The site on this bacterial FAD-binding FR-type domain-containing protein posed a problem of mixed chemistry. A short helix presented a glutamate and an arginine right beside an isoleucine, and a neighbouring strand and loop added a phenylalanine and an aspartate. A binder had to cover the nonpolar surface without leaving the charges stripped of water and short of partners. All the structures and outcomes described here were predicted by a model, and none was measured.

The target sequence was: MQKATLISKTFLNDQVIELKLKTEKLATQPGQRLFIHYLESETPLKRAYSIANEEQEGDFSIFTFLIKLIPGGLGSERLRIANEQTKFGLEGPNGHFLLKDTTNPKVFLSTGSGLAPCYRMAKEDKSGSQKRFFFSVSYAKDLFYGEEIKNLNIPETHISISREEVEGFEYGRINIDHIDFPAETEFYICGVPLMVKEFLTNLRARGYKNIFVEAY

The starting binder, a 122-residue nanobody, was: QVQLQESGGGLVQPGGSLRLSCAASGFTVTFLMMYWVRQAPGEGREWVSVIYWDGGETYYADSVKGRFTIARDNVKNTLYLLMDSLKSDDTAVYYCAAIGNDPVTGRMVVHWGQGTQVTVSS

This is the structural model for those sequences.
């Protein structure tokens, strides 16, 4: 575990924050997670979060997290009121949900805070692979990172609002049944367990083999 | 501009009770939730309790559950913390905080009070 300083906290909506923590240089790969240690509690507390972005500043790493806040959650309530004086630690990296180093076509499918690892993967993929990016939230008020996703410059980008019809966005659940992907396509799927299970089951039934998942 | 002002702190014996108040003024924002947070000598800040606007749901840190009660009086625009069965470990500066939308920028922000001292000592 290494000490970390909060340098930015932004409420992206009433459920999701963007948290930036600065720490001594720490090497990580797209898809990996870090444990955030909450050092200002009598009871030891840590939670794992996927890294949405990594930046360098001299001998320091700046890690960006997209965190869904759970009402009454011990970690969540601490984050809601955290500031630059709040003491954090970082531990890791951890996790097996990793961007593969291939030129195969890549499809990113995410919901809610599951955006974090998929966003980083798409941003850092330098392979020249054809990419498709799908992101979904339930309501317009839940949307975040719309401009950040747009700035990935992926022509096949689909943002849907599953329970609300909103101008400029697709309506309903992510639907890829009509797309015939190359057999070697890699699917990176992150979000709520039901969404992950449904896509995994469907894609396997269609004969795809390169399916990588992480459920929250 | 939102202002939060705490009151009701003081010296109390172990096993005693106190009621803290946090008067909210100057707000044209809708608060999403309000907090009690404490900082003991030599410690970091510890959240104590939260009340959510849209359902009145309340949550407590494990260290105070069953002993403290958070409440809100919408008529008086006042947040309360009822503290019972006080222990020496409850000695701290208690802060009121509120999360809501800034009326100028529309962004969610945290507003803090200045704190009130609670000392539990025999």
């Amino acid at each position: 575990m290494q000490k970390a300083t909060l340098i930015s906290k932004t409420f992206l909506n009433d459920q999701v924050i963007e948290l930036k923590l600065k720490t001594e240089k720490l090497a990580t790969q797209p898809g990996q997670r870090l444990f955030i240690h909450y050092l200002e509690s009598e009871t030891p507390l840590k939670r794992a979060y996927s890294i949405a972005n990594e930046e360098q500043e001299g001998d320091f790493s700046i890690f960006t997290f997209l965190i869904k806040l759970i009402p009454g959650g011990l970690g969540s309530e601490r984050l809601r009121i955290a500031n630059e004086q709040t003491k954090f630690g970082l531990e890791g990296p951890n996790g097996h949900f990793l961007l593969k180093d291939t030129t195969n076509p890549k499809v990113f499918l995410s919901t809610g805070s599951g955006l974090a690892p998929c966003y980083r993967m798409a941003k850092e993929d330098k392979s020249g692979s054809q990419k498709r990016f799908f992101f979904s939230v339930s309501y317009a008020k839940d949307l975040f990172y719309g401009e950040e996703i747009k700035n990935l410059n992926i022509p096949e980008t689909h943002i849907s609002i599953s329970r609300e019809e909103v101008e400029g966005f697709e309506y309903g659940r992510i639907n890829i049944d009509h797309i015939d992907f190359p057999a070697e396509t890699e699917f990176y799927i992150c979000g709520v367990p039901l969404m992950v299970k449904e896509f995994l089951t469907n894609l396997r039934a269609r004969g795809y083999k390169n399916i990588f998942v992480e459920a929250y | 501009q939102v202002q939060l002002q705490e009151s009701g702190g003081g010296l109390v014996q172990p096993g005693g009770s106190l009621r803290l108040s946090c008067a909210a003024s100057g707000f044209t924002v809708t608060f999403l939730m309000m907090y009690w947070v404490r900082q003991a000598p030599g410690e970091g800040r510890e959240w104590v309790s939260v009340i959510y606007w849209d359902g009145g749901e309340t949550y407590y840190a494990d260290s105070v559950k069953g002993r403290f009660t958070i409440a809100r009086d919408n008529v008086k625009n006042t947040l309360y913390l009822l503290m019972d069965s006080l222990k020496s470990d409850d000695t701290a500066v208690y802060y009121c905080a509120a999360i809501g939308n800034d009326p100028v920028t529309g962004r969610m922000v945290v507003h803090w009070g200045q704190g009130t001292q609670v000392t539990v000592s025999s």

Residues are numbered sequentially along each chain, not by an antibody scheme. At the start, binder Y35 and Y52 hydrogen-bonded to E77 and R80 of the target helix, with binder M33, V37, W47, V50 and W112 packed around it. Binder Y59 lay on the target loop at P71 and G72, while I99, M108 and V110 of CDR3 gathered around target F11.

Carrying F31I and N101R, the nanobody was predicted to bind more strongly than the starting design. Position 31, in CDR1, had no persistent contact with either side chain. In CDR3, N101 had also been unengaged, but the longer, positively charged arginine formed a salt bridge with target D14, while binder I99 slipped off target F11. The salt bridge was the likeliest source of the gain, although the mutations were not tested apart. Both were kept, and this became the working design.

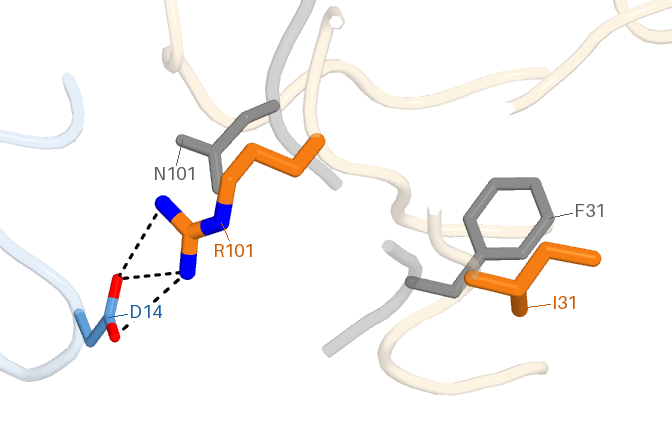
Binder mutations N101R and F31I with target D14, showing old side chains in gray, new ones in orange and the target in blue. These views use one predicted model apiece and draw its polar contacts as dashes; the text counts only contacts that most of the models share.

For this binder, R101H was computed to be binding-neutral. Histidine replaced the salt bridge to target D14 with a hydrogen bond, which suggested that a polar partner for the carboxylate could serve about as well as a full charge. The working design kept its arginine.

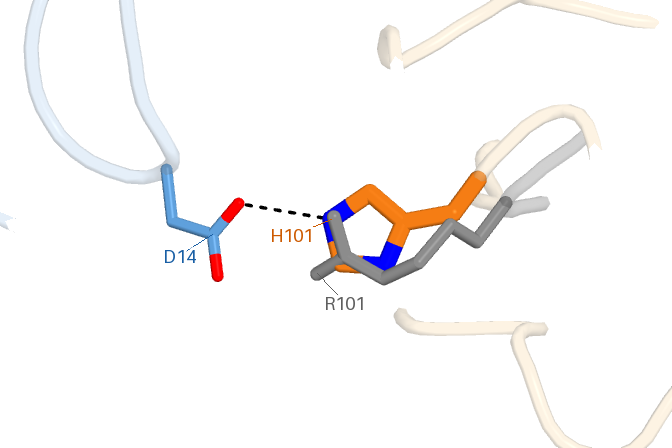
Binder R101H beside target D14.

With Y35T, the model pointed to impaired binding. This CDR1 tyrosine had hydrogen-bonded to target E77 and R80 while lying against both of them and I81. Threonine retained only the I81 contact. It also has a hydroxyl, but presumably held it too close to the backbone to reach the charged pair, and Y35 stayed.

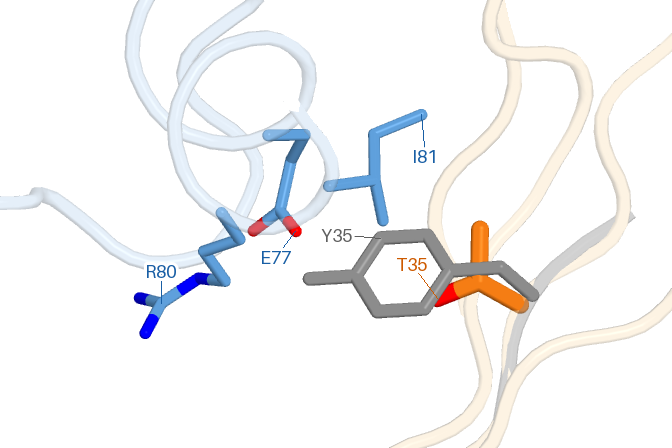
Binder Y35T with target E77, R80 and I81.

The design bearing I99Y was expected to be a much weaker binder than the working design. The CDR3 isoleucine had rested on target R80, and tyrosine touched both R80 and F11, so the contacts alone did not explain the loss. Perhaps the large, rigid ring fitted poorly in a space suited to an aliphatic side chain.

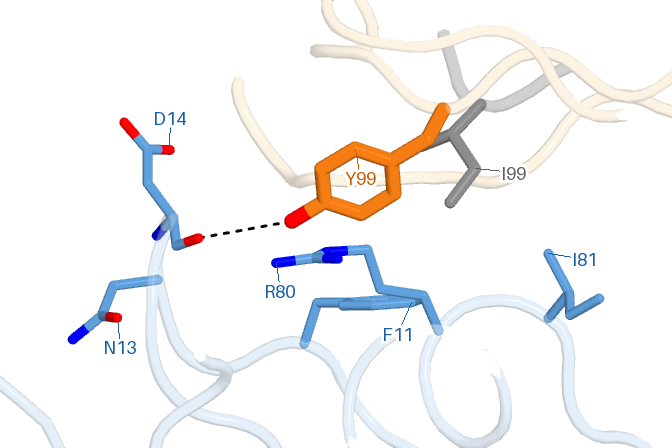
Binder I99Y among target F11, N13, D14, R80 and I81.

V109T helped binding in the prediction and was carried into the working design. Neither valine nor threonine at this CDR3 position made lasting contact with the target. The two are nearly the same shape, so the new hydroxyl may have suited solvent exposure or steadied the loop between binder M108 and V110, but the interface offered no direct explanation.

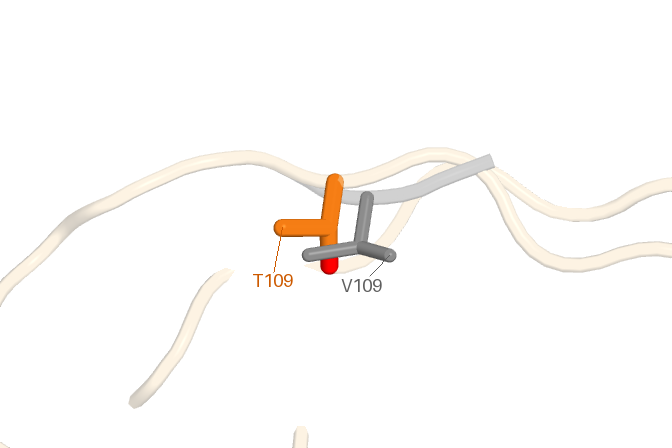
Binder V109T, with no target residue near enough to be drawn.

For M33R with V110T, the calculation indicated poorer binding. M33, in CDR1, had lain against target R80, and arginine kept that contact while bringing like charges together. In CDR3, V110 had packed against target F11, whereas threonine only grazed F11 and R80. Binder Y35 also lost its hydrogen bond to target R80, and binder W47 its contact with target R78. Repulsion and weaker nonpolar packing were both plausible causes, and neither mutation was kept.

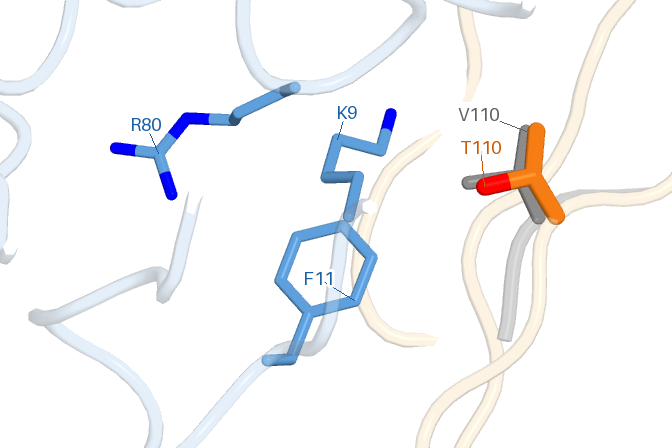
Binder V110T near target K9, F11 and R80.

With V50K and R101N, the nanobody was predicted to be a far weaker binder, and the model could not place it reliably on the target. V50, in CDR2, had sat against target E77, and binder R101 had paired with target D14. A lysine near a glutamate looks attractive, but it may have been too long for the space beside the binder's tyrosines. Its effect could not be separated from the removal of the salt bridge.

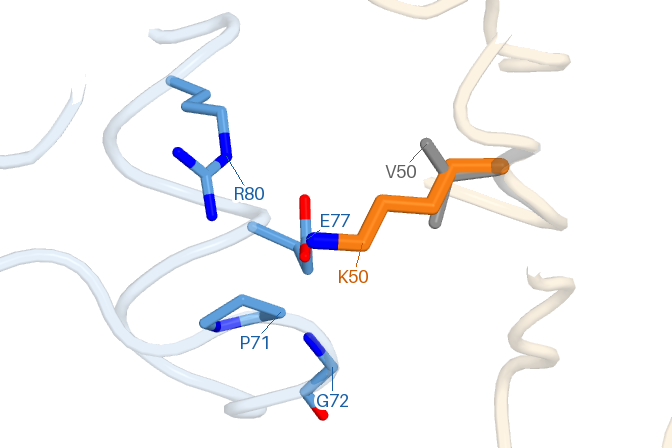
Binder V50K, laid onto the earlier design's pose, with target P71, G72, E77 and R80.

M108T hindered modelled binding. Both methionine and threonine at this CDR3 position touched target F11, so the partner had not changed. I would infer a poorer quality of packing, since a flexible thioether can spread over an aromatic ring in a way that a short, polar, branched side chain cannot. Methionine was retained.

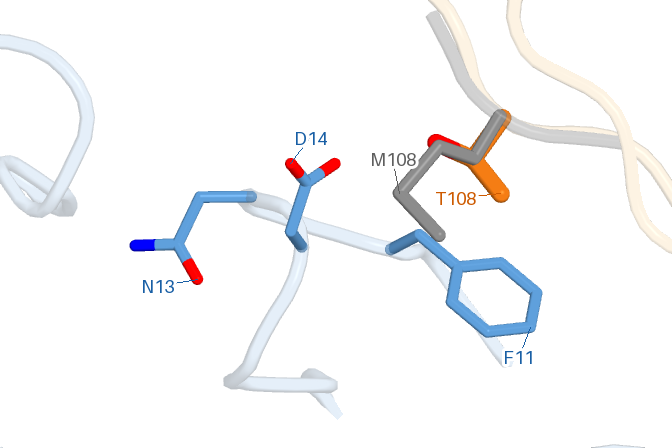
Binder M108T with target F11, N13 and D14.

The prediction for Y35L with R101G was severely impaired binding, with no dependable bound arrangement. Leucine could not supply the tyrosine's hydrogen bonds to target E77 and R80, and glycine had no side chain to offer target D14. The design probably suffered from giving up polar anchors on two parts of the site at once, and glycine may also have loosened CDR3.

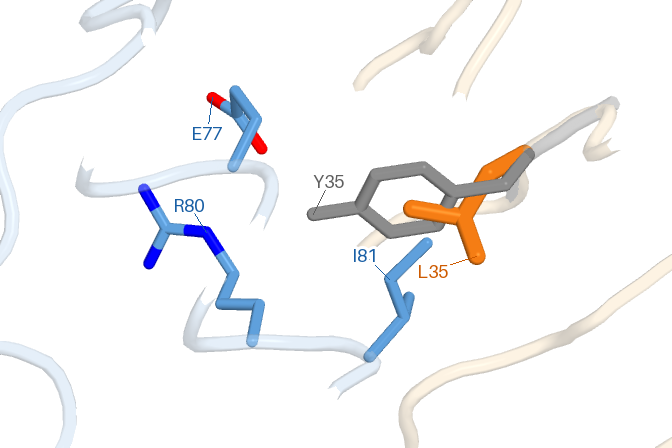
Binder Y35L, superimposed on the earlier design's pose, with target E77, R80 and I81.

Carrying M108R, the binder was expected to be much weaker than the working design. Methionine had covered target F11, but the arginine variant's position was too uncertain for its contacts to be read. Although target D14 was nearby, a strongly hydrated guanidinium apparently made a poor substitute. Together with the threonine result, this argued for a nonpolar side chain at 108.

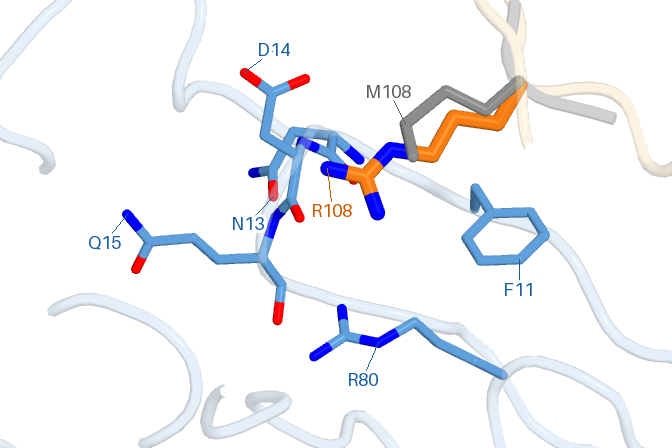
Binder M108R, laid onto the earlier design's pose, with target F11, N13, D14, Q15 and R80.

Y35R and R101A together were computed to hinder binding greatly, and no trustworthy complex emerged. The tyrosine had engaged both target E77 and R80, whereas an arginine could complement the first only while risking repulsion from the second. Alanine, meanwhile, could not maintain the salt bridge to target D14. Either change could have contributed.

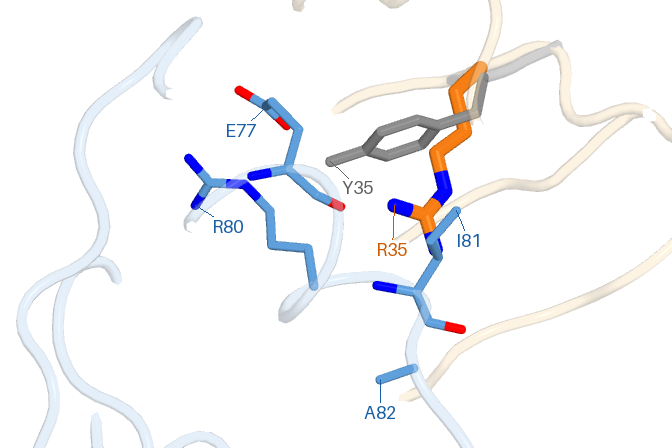
Binder Y35R, overlaid on the earlier design's pose, with target E77, R80, I81 and A82.

For M33S with P103Y, the model returned essentially unaltered binding. The small serine gave up methionine's contact with target R80, and position 103 in CDR3 had no regular partner before or after. Elsewhere, a backbone hydrogen bond appeared between binder G42 and target K87. Either the packing at 33 was dispensable or something else offset its loss. The working design stayed as it was.

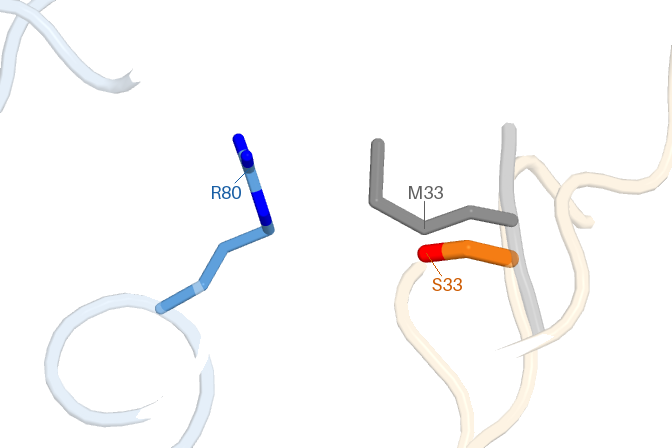
Binder M33S beside target R80.

Bearing Y35T and Y59H, the nanobody was predicted to bind far more weakly. Threonine again lacked the hydrogen bonds to target E77 and R80, and here it only brushed I81. Histidine at 59, in CDR2, still lay on target P71 and G72, but binder W47 lost its hold on target R78. The drop was larger than with Y35T alone, hinting that the smaller, more polar ring added a cost, though the working design had changed in between.

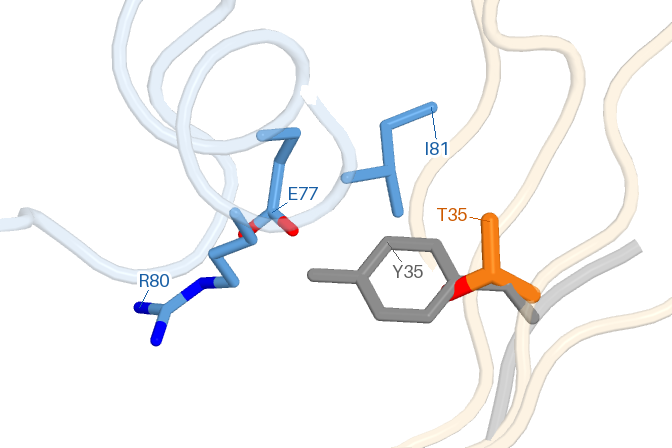
Binder Y35T shown against target E77, R80 and I81.

In this binder, Y59E with I99L sharply hindered predicted binding and left the docking unresolved. Y59 had covered target P71 and G72, and in the current working design I99 touched both target F11 and R80. Proline and glycine offer a shallow surface that suits an aromatic face, so a charged glutamate seemed the more disruptive change, although this design alone could not establish that.

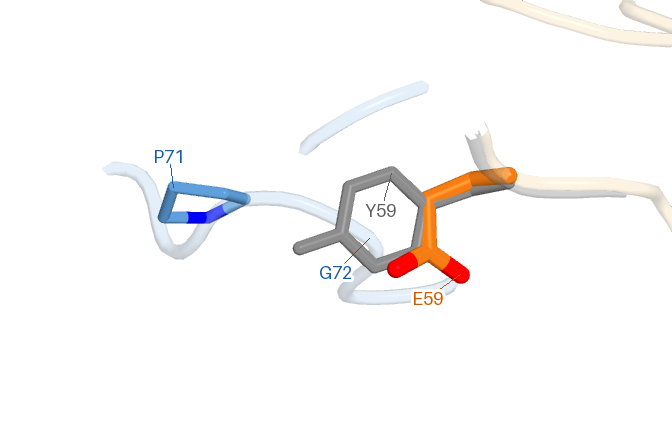
Binder Y59E, laid onto the earlier design's pose, with target P71 and G72.

Modelling I99L by itself gave about the same binding as the working design. Leucine kept the contacts with target F11 and R80, although binder V110 came away from F11. Position 99 therefore seemed to tolerate another aliphatic residue of the same size, which pointed to Y59E, alone or in combination, as the cause of the preceding loss. Isoleucine was kept.

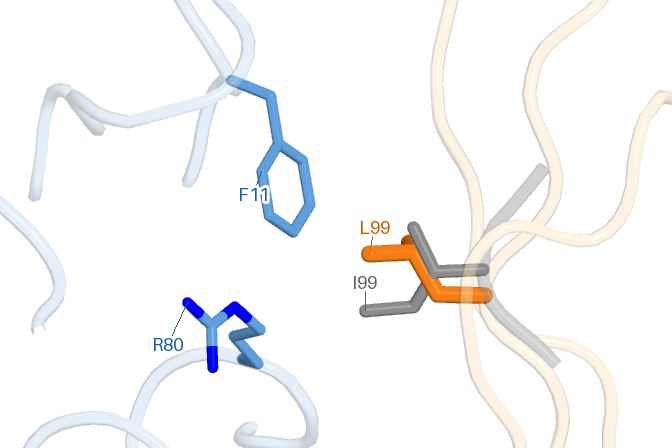
Binder I99L with target F11 and R80.

With Y59R and I99G, the design was expected to be a far weaker binder, and it settled into no convincing pose. Arginine removed the aromatic ring that had covered target P71 and G72, while glycine removed the side chain that had met target F11 and R80. Lost packing at either place could have accounted for the result.

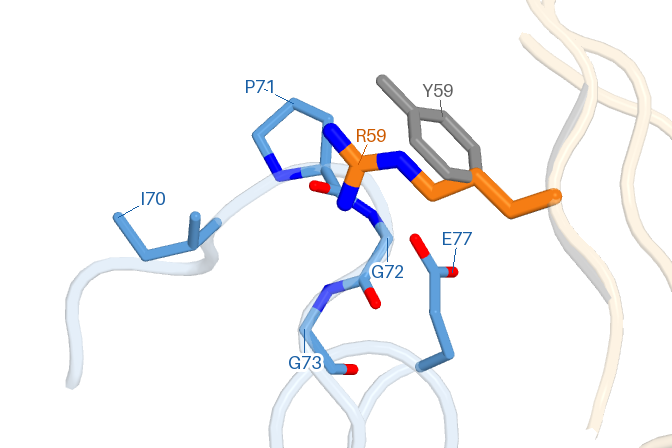
Binder Y59R, superimposed on the earlier design's pose, with target I70, P71, G72, G73 and E77.

M33I was predicted to help binding and joined the working design. Isoleucine lay against target R80 just as methionine had. Binder Y35 stopped packing against R80 but kept its hydrogen bond, and binder V37 lost contact with target I81, so added contacts were not the explanation. A more rigid, branched side chain may have supported the arginine's aliphatic stem at a lower cost in flexibility.

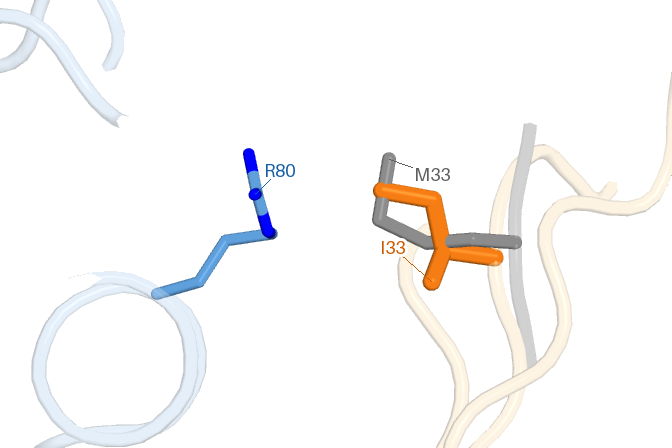
Binder M33I beside target R80.

That design, carrying F31I, M33I, N101R and V109T, ranked best in the series. It was predicted to bind far better than the start, and its interface was modelled with confidence.

Its sequence was: QVQLQESGGGLVQPGGSLRLSCAASGFTVTILIMYWVRQAPGEGREWVSVIYWDGGETYYADSVKGRFTIARDNVKNTLYLLMDSLKSDDTAVYYCAAIGRDPVTGRMTVHWGQGTQVTVSS

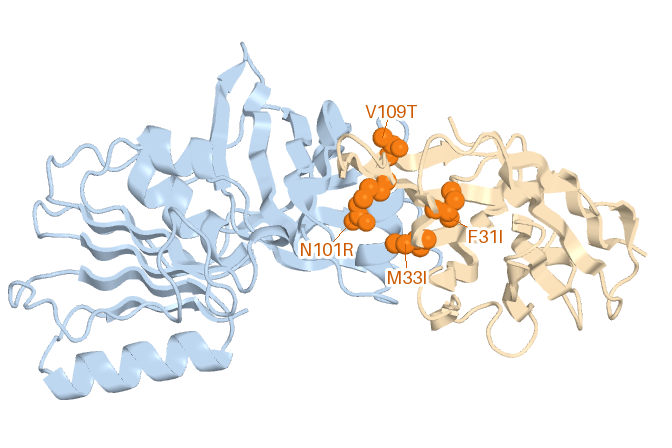
The whole final complex, with the target in pale blue, the binder in pale orange and the side chains that differ from the start as orange spheres.

Overall, the predictions favored a binder that met target E77 and R80 with tyrosines at 35 and 52, combining ring packing with hydrogen bonds. Every design that replaced Y35 fared worse, while Y52 was never varied. Nonpolar residues surrounded that core, with binder V50 on target E77, binder W47 on target L74, E77 and R78, binder W112 on target I81, and preferably isoleucine at 33 against target R80. Tyrosine at 59 appeared to suit the target's P71 and G72. In the final model, framework residues R38, E46 and S63 also met target E42, though their contribution went untested.

In CDR3, the predictions favored isoleucine or leucine at 99, methionine at 108 alongside V110 over target F11, arginine or histidine at 101 for target D14, and threonine at 109 despite its lack of contact. They disfavored tyrosine at 99 and a short polar or positively charged residue at 108. On the less direct evidence of paired mutations, they also argued against introducing charge at binder positions 33, 35, 50 or 59, even where an opposite charge on the target lay close by.